# Fitting a minibinder to a DUF5615 protein

Let's begin with the surface we are covering: an exposed strand edge, a hydrophobic patch between that strand and the neighbouring helices, and a rim of charged side chains. It belongs to a DUF5615 domain-containing protein from unclassified Candidatus Rokubacteria. Our 80-residue binder pairs its first strand with that edge and lays its first helix across the patch.

Here is the target: MPDDLVFAKAVAEERIVLTFDLDFGDLAALVRGQPARVTLFRLRNARRAHVVERLSAVLSASAAALERPVVVIVEDTRHRIRHLPIGGG

And here is the starting binder: QEEEEEEEETEKEILELILALVELMEERFPDDPSVKIAVIFKVGGNIMVAFYDRETETVSIYRGDGKVELTFSELLALLK

Predicted starting complex, target first:
Amino acid sequence: MPDDLVFAKAVAEERIVLTFDLDFGDLAALVRGQPARVTLFRLRNARRAHVVERLSAVLSASAAALERPVVVIVEDTRHRIRHLPIGGG
Amino acid sequence: QEEEEEEEETEKEILELILALVELMEERFPDDPSVKIAVIFKVGGNIMVAFYDRETETVSIYRGDGKVELTFSELLALLK
Repeated sequence: MPDDLVFAKAVAEERIVLTFDLDFGDLAALVRGQPARVTLFRLRNARRAHVVERLSAVLSASAAALERPVVVIVEDTRHRIRHLPIGGG
Repeated sequence: QEEEEEEEETEKEILELILALVELMEERFPDDPSVKIAVIFKVGGNIMVAFYDRETETVSIYRGDGKVELTFSELLALLK
């Protein structure tokens, strides 16, 4: 299944996207010029309880960021917020 | 054969994770009936996508060349 078609559908439908295992370079290409709202999990510990805990922490600290075009990058112990468009805008 | 068992357990874990993530997102955006969620995973080299629509309480799961639509309750029942 073409990843970019699935992602484009999610963006066109204005969905909040939760995704795993995408390279950030690939994600940046997919969100180019799109008002996407994305949470990208880059976790080494992918057990369900850990993933749930990390998302809960993101939502507790930064839920408002997901109301605007954004990429939130979630790692095992921290998350980073990159408002879109990436690179300056 | 061991990979088949791991993929089956991983698939079940991924579906349980999808439900947990949807519940968290619903909890944090409780008053917006337009909230729509997509969860995208990689399973065995393929992309698995779950779309959740709060308005219909329906999860649409795409993987490989297939699509399955379930209500939230039906998905919970599959995971028992």

All the structures and binding effects we discuss are computed, and none is measured. Each step makes substitutions in the parent sequence, meaning the best binder so far, and only an improvement is carried forward.

## The strand edge and its neighbours

Step 1 changes Ala38 to Glu and Phe41 to Met, both on the binder's first strand. Relative to the parent sequence, the predicted interaction is weaker. Glu38 keeps the backbone hydrogen bonds to target Ile16 and Leu18 and adds a salt bridge to target Arg15, while Met41 still touches target Phe20. But binder Ile37 and Tyr52 lose their backbone bonds to that arginine, so the new bridge may come at the expense of existing bonds.

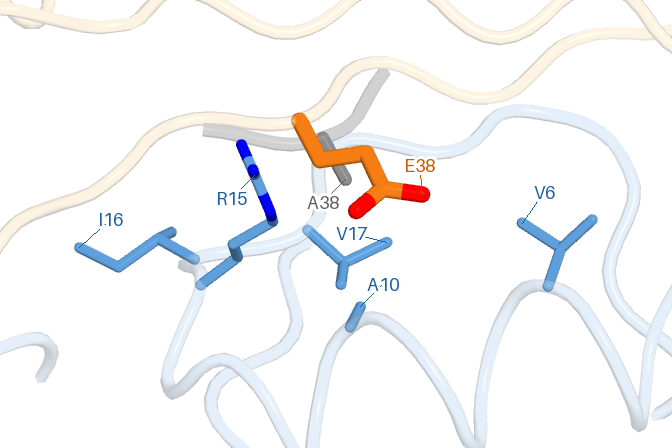
Ala38 to Glu, with the old side chain gray, the new one orange, and target residues including Arg15 and Ile16 blue. Only one of the repeated predictions is pictured each time, with dashes for its possible hydrogen bonds; the text goes by what most predictions agree on, which may be fewer bonds.

Step 2 changes Met25 to Trp and Ala38 to Gln, and we label the pair as predicted to reduce affinity. On the helix, Trp25 loses methionine's contact with target Leu18, perhaps because the rigid ring fits less well. Gln38 bonds to the backbone of target Val6, but binder Asp53 loses its salt bridge to target Arg15.

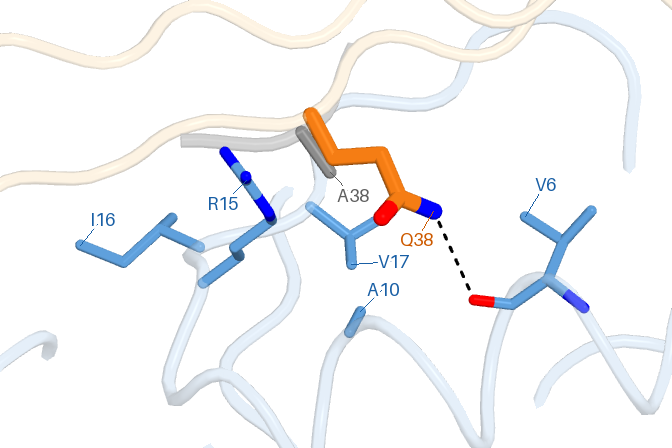
Ala38 to Gln, beside target Val6, Ala10 and Arg15.

In step 3, given Ile37 to His and Ile40 to Met, modelled binding stays about level. His37 trades target Leu18 for Ile16. Met40 leaves target Val6, reaches Phe7 and Thr19, and preserves the strand pairing. These exchanges may roughly cancel, and we keep the parent sequence.

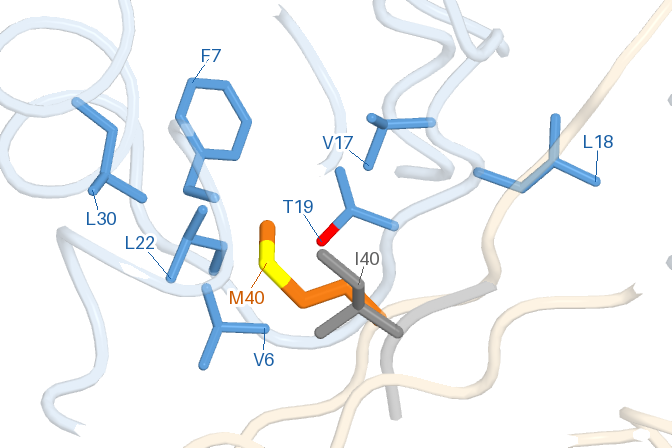
Ile40 to Met, among target Val6, Phe7, Val17 and Thr19.

## The hydrophobic patch

For step 4 we examine Leu21 to Gly with Phe51 to Tyr, and the computed result is a large loss. Binder Leu21 rests against target Leu18, Phe20 and Leu55, whereas glycine makes no lasting contact. It probably leaves a cavity, and it is also a poor helix former. On the second strand, Tyr51 adds contacts with target Val6 and Ala10, which do not rescue the pair.

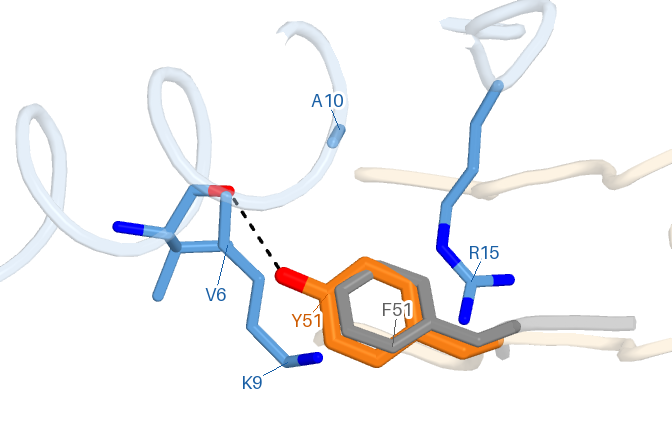
Phe51 to Tyr, near target Val6, Lys9, Ala10 and Arg15.

Following Leu21 to Glu and Tyr52 to Met in step 5, predicted binding is greatly reduced. The binder cannot be placed reliably, so we have no new contacts to read. Binder Tyr52 had used its backbone to bond to target Arg15, which methionine could also do. The likelier culprit is a charge placed where Leu21 met hydrophobic side chains.

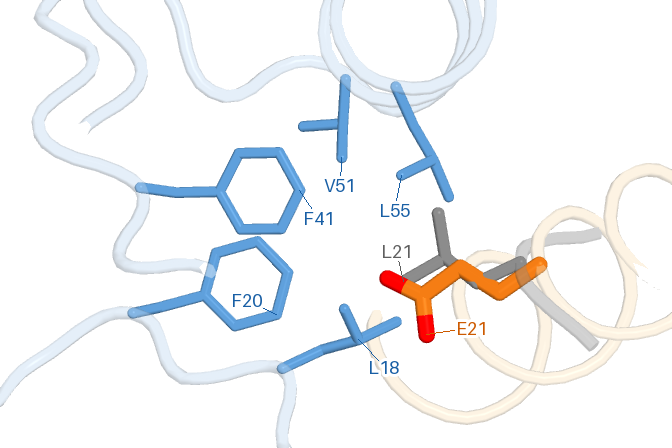
Leu21 to Glu, with target Leu18, Phe20, Val51 and Leu55.

Here's the takeaway for step 6, Leu24 to Phe with Val39 to Leu: predicted binding holds steady. Phe24 meets the same target residues as leucine, namely Val52, Leu55, Ser56 and Leu59, and Leu39 stays on target Leu18. Binder Met25 and Arg28 lose touch with target Leu59, so the extra bulk seems only to redistribute the packing.

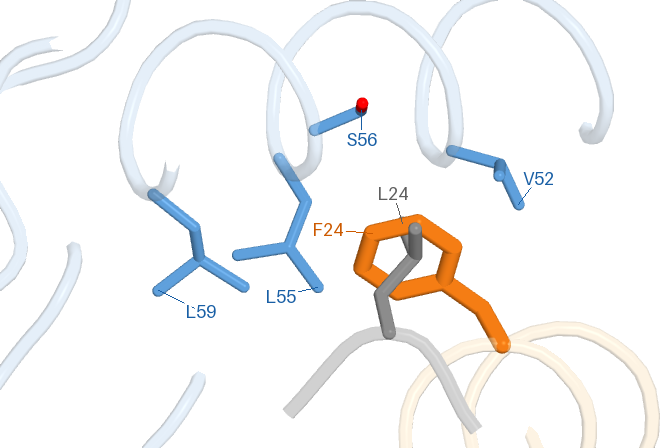
Leu24 to Phe, facing target Val52, Leu55, Ser56 and Leu59.

## Around the target's aspartates

Step 7 changes Lys42 to Arg and Gly44 to Glu. Compared with the parent sequence, this makes the modelled interaction stronger. Lys42, on the first strand, only grazes target Asp21, while Arg42 forms salt bridges with both target Asp3 and Asp21. Arginine's broad charged group suits such a pair of carboxylates. Glu44, in a loop, has no persistent partner, so arginine is the more plausible contributor, though the two are not tested separately. We carry both forward.

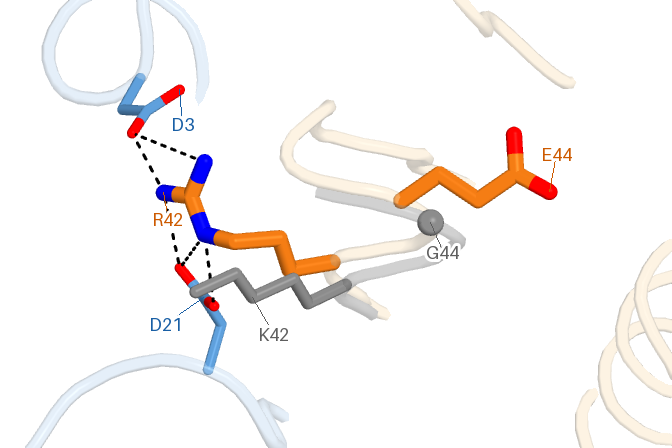
Lys42 to Arg and Gly44 to Glu, with target Asp3 and Asp21.

Step 8, Ala20 to Ser with Ile47 to Leu, goes down as neutral for predicted affinity. Ala20 leans on target Arg48, and serine only brushes that residue and target Val52. Leu47 keeps isoleucine's contacts with target Asp3 and Val6. These modest swaps leave the interface much as it was.

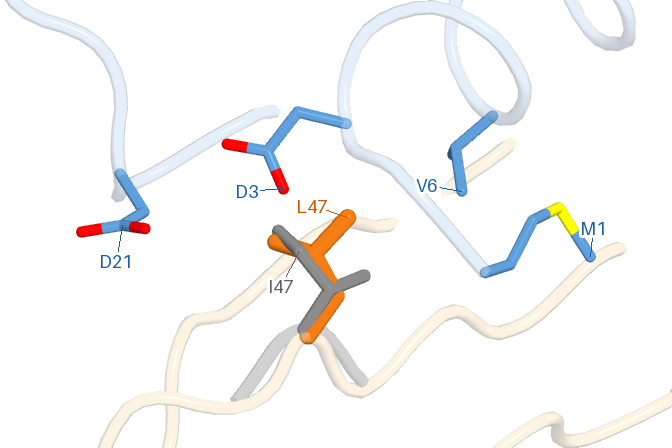
Ile47 to Leu, near target Met1, Asp3, Val6 and Asp21.

With Ile37 to Val and Phe41 to Lys in step 9, expected binding drops. Val37 retains its predecessor's contacts. Lys41 still lies against target Phe20, but a flexible, charged chain is probably a poorer partner there than an aromatic ring. Next door, binder Arg42 exchanges its salt bridge to target Asp21 for a backbone hydrogen bond.

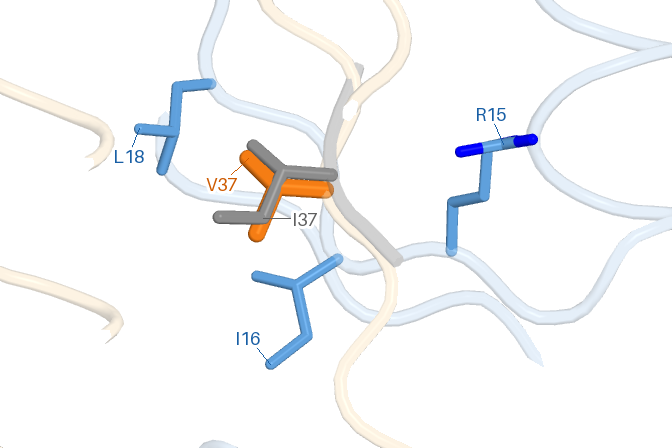
Ile37 to Val, beside target Arg15, Ile16 and Leu18.

## Across the helix and the sheet

In step 10 we look at three helix substitutions, Glu16 to Arg, Met25 to Ile and Arg28 to Ala, and the prediction is a gain over the parent sequence. Ile25 touches target Leu18 in place of Leu55. Ala28 gives up hydrogen bonds to target Ser56 and Ser60, while binder Phe29 now reaches target Ala63 and Leu66. Arg16 replaces a salt bridge to target Arg48 with a close like charge, which hardly explains a gain. Better hydrophobic packing may outweigh those costs. All three join the parent sequence.

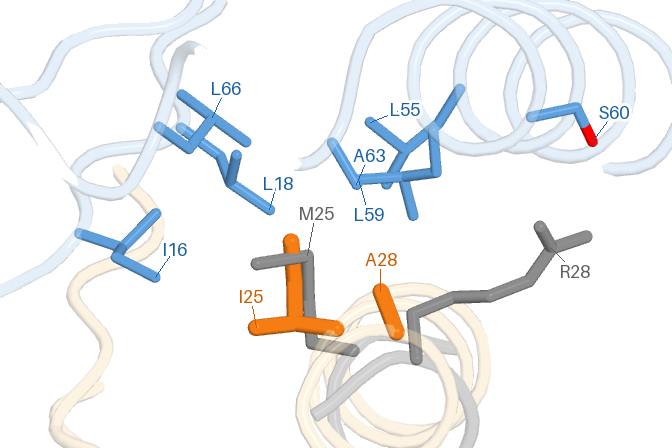
Met25 to Ile and Arg28 to Ala, with target Ile16, Leu18, Leu59 and Ser60 among those drawn.

After Arg42 to Gln and Asp53 to Asn in step 11, computed binding is sharply reduced. Gln42 still touches target Asp21 but loses the salt bridges to it and to target Asp3. Asn53 lets go of target Arg15. Both substitutions remove a charge, which suggests that charge pairing matters on this rim, although we cannot divide the blame.

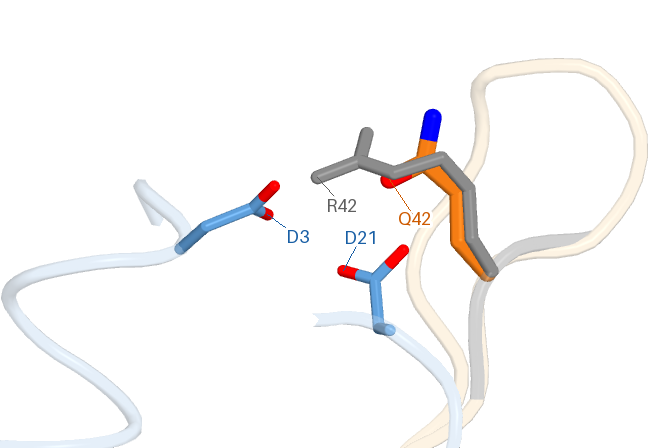
Arg42 to Gln, next to target Asp3 and Asp21.

The message from step 12, Glu13 to Asp with Ala38 to Pro, is that predicted binding deteriorates badly. Binder Asp13 keeps the salt bridge to target Arg48. Pro38, however, loses the backbone bonds to target Ile16 and Leu18, and binder Ile40 loses its bond to target Phe20. Proline has no amide hydrogen to donate and constrains the backbone, so it probably unzips the paired strands.

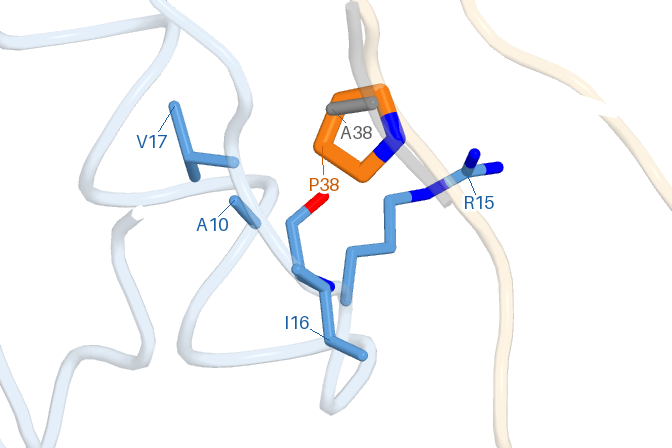
Ala38 to Pro, alongside target Arg15, Ile16 and Val17.

Step 13 takes binder Glu13 to Gln and Phe51 to Asp, making the predicted interaction weaker than that of the parent sequence. Gln13 holds target Arg48 with a hydrogen bond in place of a salt bridge. Asp51 forms salt bridges with target Lys9 and Arg15, where the ring used to rest, but it also approaches the target's own Glu13. That repulsion and the missing ring may offset the new attractions.

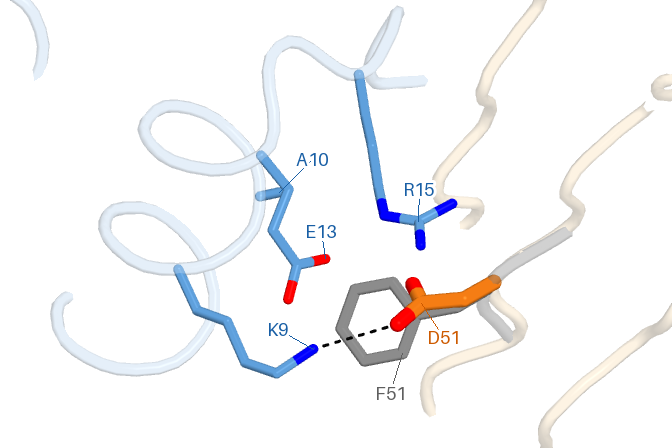
Phe51 to Asp, among target Lys9, Ala10, Glu13 and Arg15.

We mark step 14, Ala20 to Asp with Val39 to Ile, as predicted to enhance affinity. Ala20 only skims target Val52, whereas Asp20 sits against it and forms a salt bridge with target Arg48. The acid might also ease the repulsion from binder Arg16, one helical turn away. Ile39 stays on target Leu18, with a branched side chain well suited to a strand. Either could contribute, and we keep both.

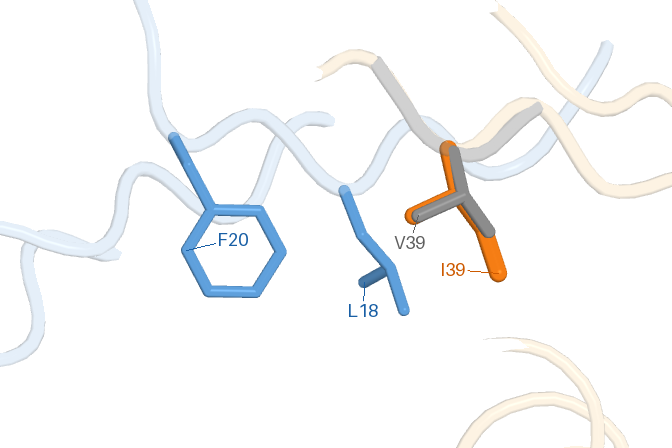
Val39 to Ile, with target Leu18 and Phe20.

## Packing on either side of the paired strands

Step 15 examines Ile25 to Met with Ile47 to Leu, and the modelled result is a loss. Met25 touches the same target residues as isoleucine: Ile16, Leu18, Leu55 and Leu59. Leu47 adds target Val6. The contacts don't explain the decline, though methionine's flexibility may carry a cost.

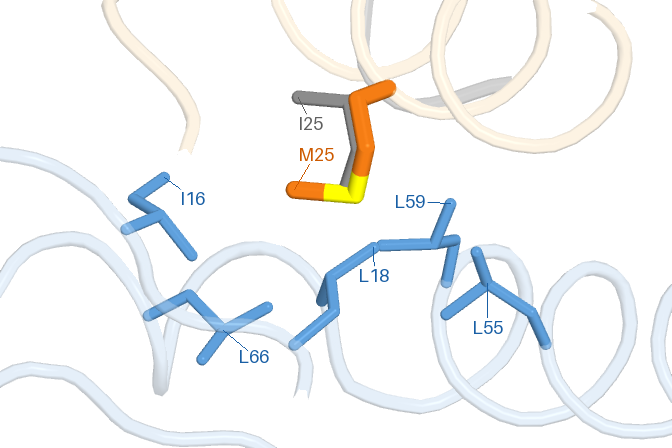
Ile25 to Met, facing target Ile16, Leu18, Leu55 and Leu59.

Step 16 tests Glu2 to Pro with Ile47 to Leu, and predicted binding is on a par with the parent sequence. Binder position 2 makes no stable target contact in either form, and Leu47 swaps target Asp21 for Val6. Leucine again seems tolerated, which points toward Met25 as the liability in the previous step.

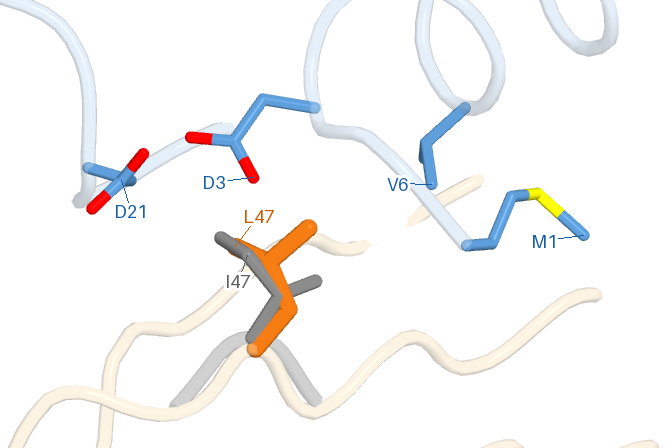
Ile47 to Leu, with target Asp3, Val6 and Asp21.

Following Ile25 to Met and Phe41 to Lys in step 17, expected binding is reduced. Both positions keep their target partners, but binder Arg42 loses its salt bridge to target Asp21, as it did beside Lys41 before. Each substitution has already appeared in a losing pair, so either may be responsible.

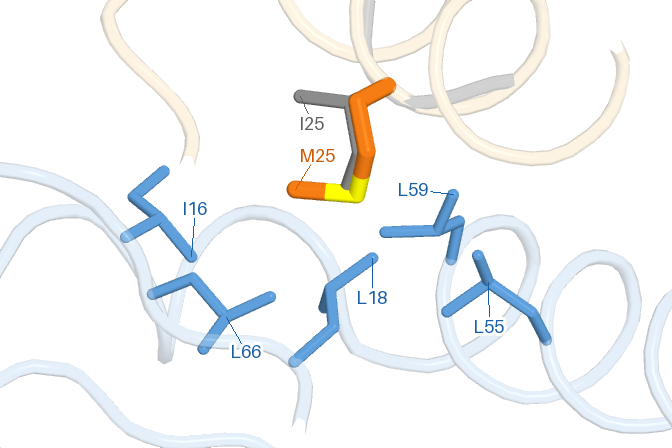
Ile25 to Met, near target Ile16, Leu18, Leu55, Leu59 and Leu66.

Step 18 applies Ile37 to Val and Phe41 to Lys to the current parent sequence, and the takeaway is that computed binding deteriorates. Val37 picks up target Leu18, and Lys41 remains against target Phe20. Yet the salt bridge from binder Arg42 to target Asp21 disappears, as in every variant carrying Lys41. We can infer that lysine here unsettles its neighbour.

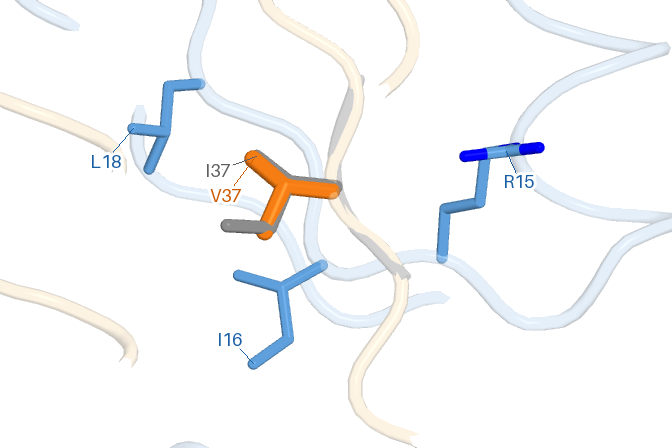
Ile37 to Val, with target Arg15, Ile16 and Leu18.

## The whole interface

Our best design is the one from step 14. It carries Glu16 to Arg, Ala20 to Asp, Met25 to Ile, Arg28 to Ala, Val39 to Ile, Lys42 to Arg and Gly44 to Glu. Its predicted binding is far better than the starting binder's, and its interface is modelled with confidence.

Here is its sequence: QEEEEEEEETEKEILRLILDLVELIEEAFPDDPSVKIAIIFRVEGNIMVAFYDRETETVSIYRGDGKVELTFSELLALLK

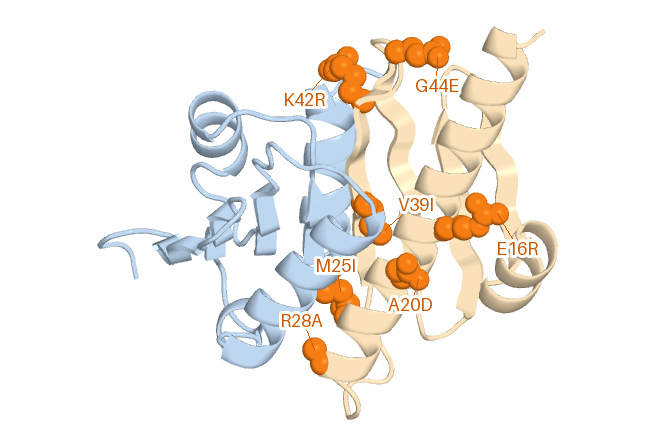
The final complex, with the target pale blue, the binder pale orange, and side chains that differ from the start as orange spheres.

So what does this target want? The predictions favor an unbroken strand pairing, with the backbone of binder positions 36, 38 and 40 bonded to target Ile16, Leu18 and Phe20. Alanine suits position 38. Over the hydrophobic patch they favor binder Leu21, Ile25, an aliphatic residue at 39 and Phe41, while positions 24, 37, 40 and 47 appear more forgiving.

Around the rim, they favor complementary charges: binder Arg42 for target Asp3 and Asp21, binder Asp53 for target Arg15, and acids at binder positions 13 and 20 for target Arg48.

They disfavor designs with glycine or glutamate at binder position 21, proline or a long polar chain at 38, lysine at 41, aspartate at 51, or neutral amides at both 42 and 53. Because the substitutions always come in groups, each of these preferences is an inference. And a new salt bridge is no guarantee: in these predictions, it accompanies a gain when the surrounding packing and strand pairing survive.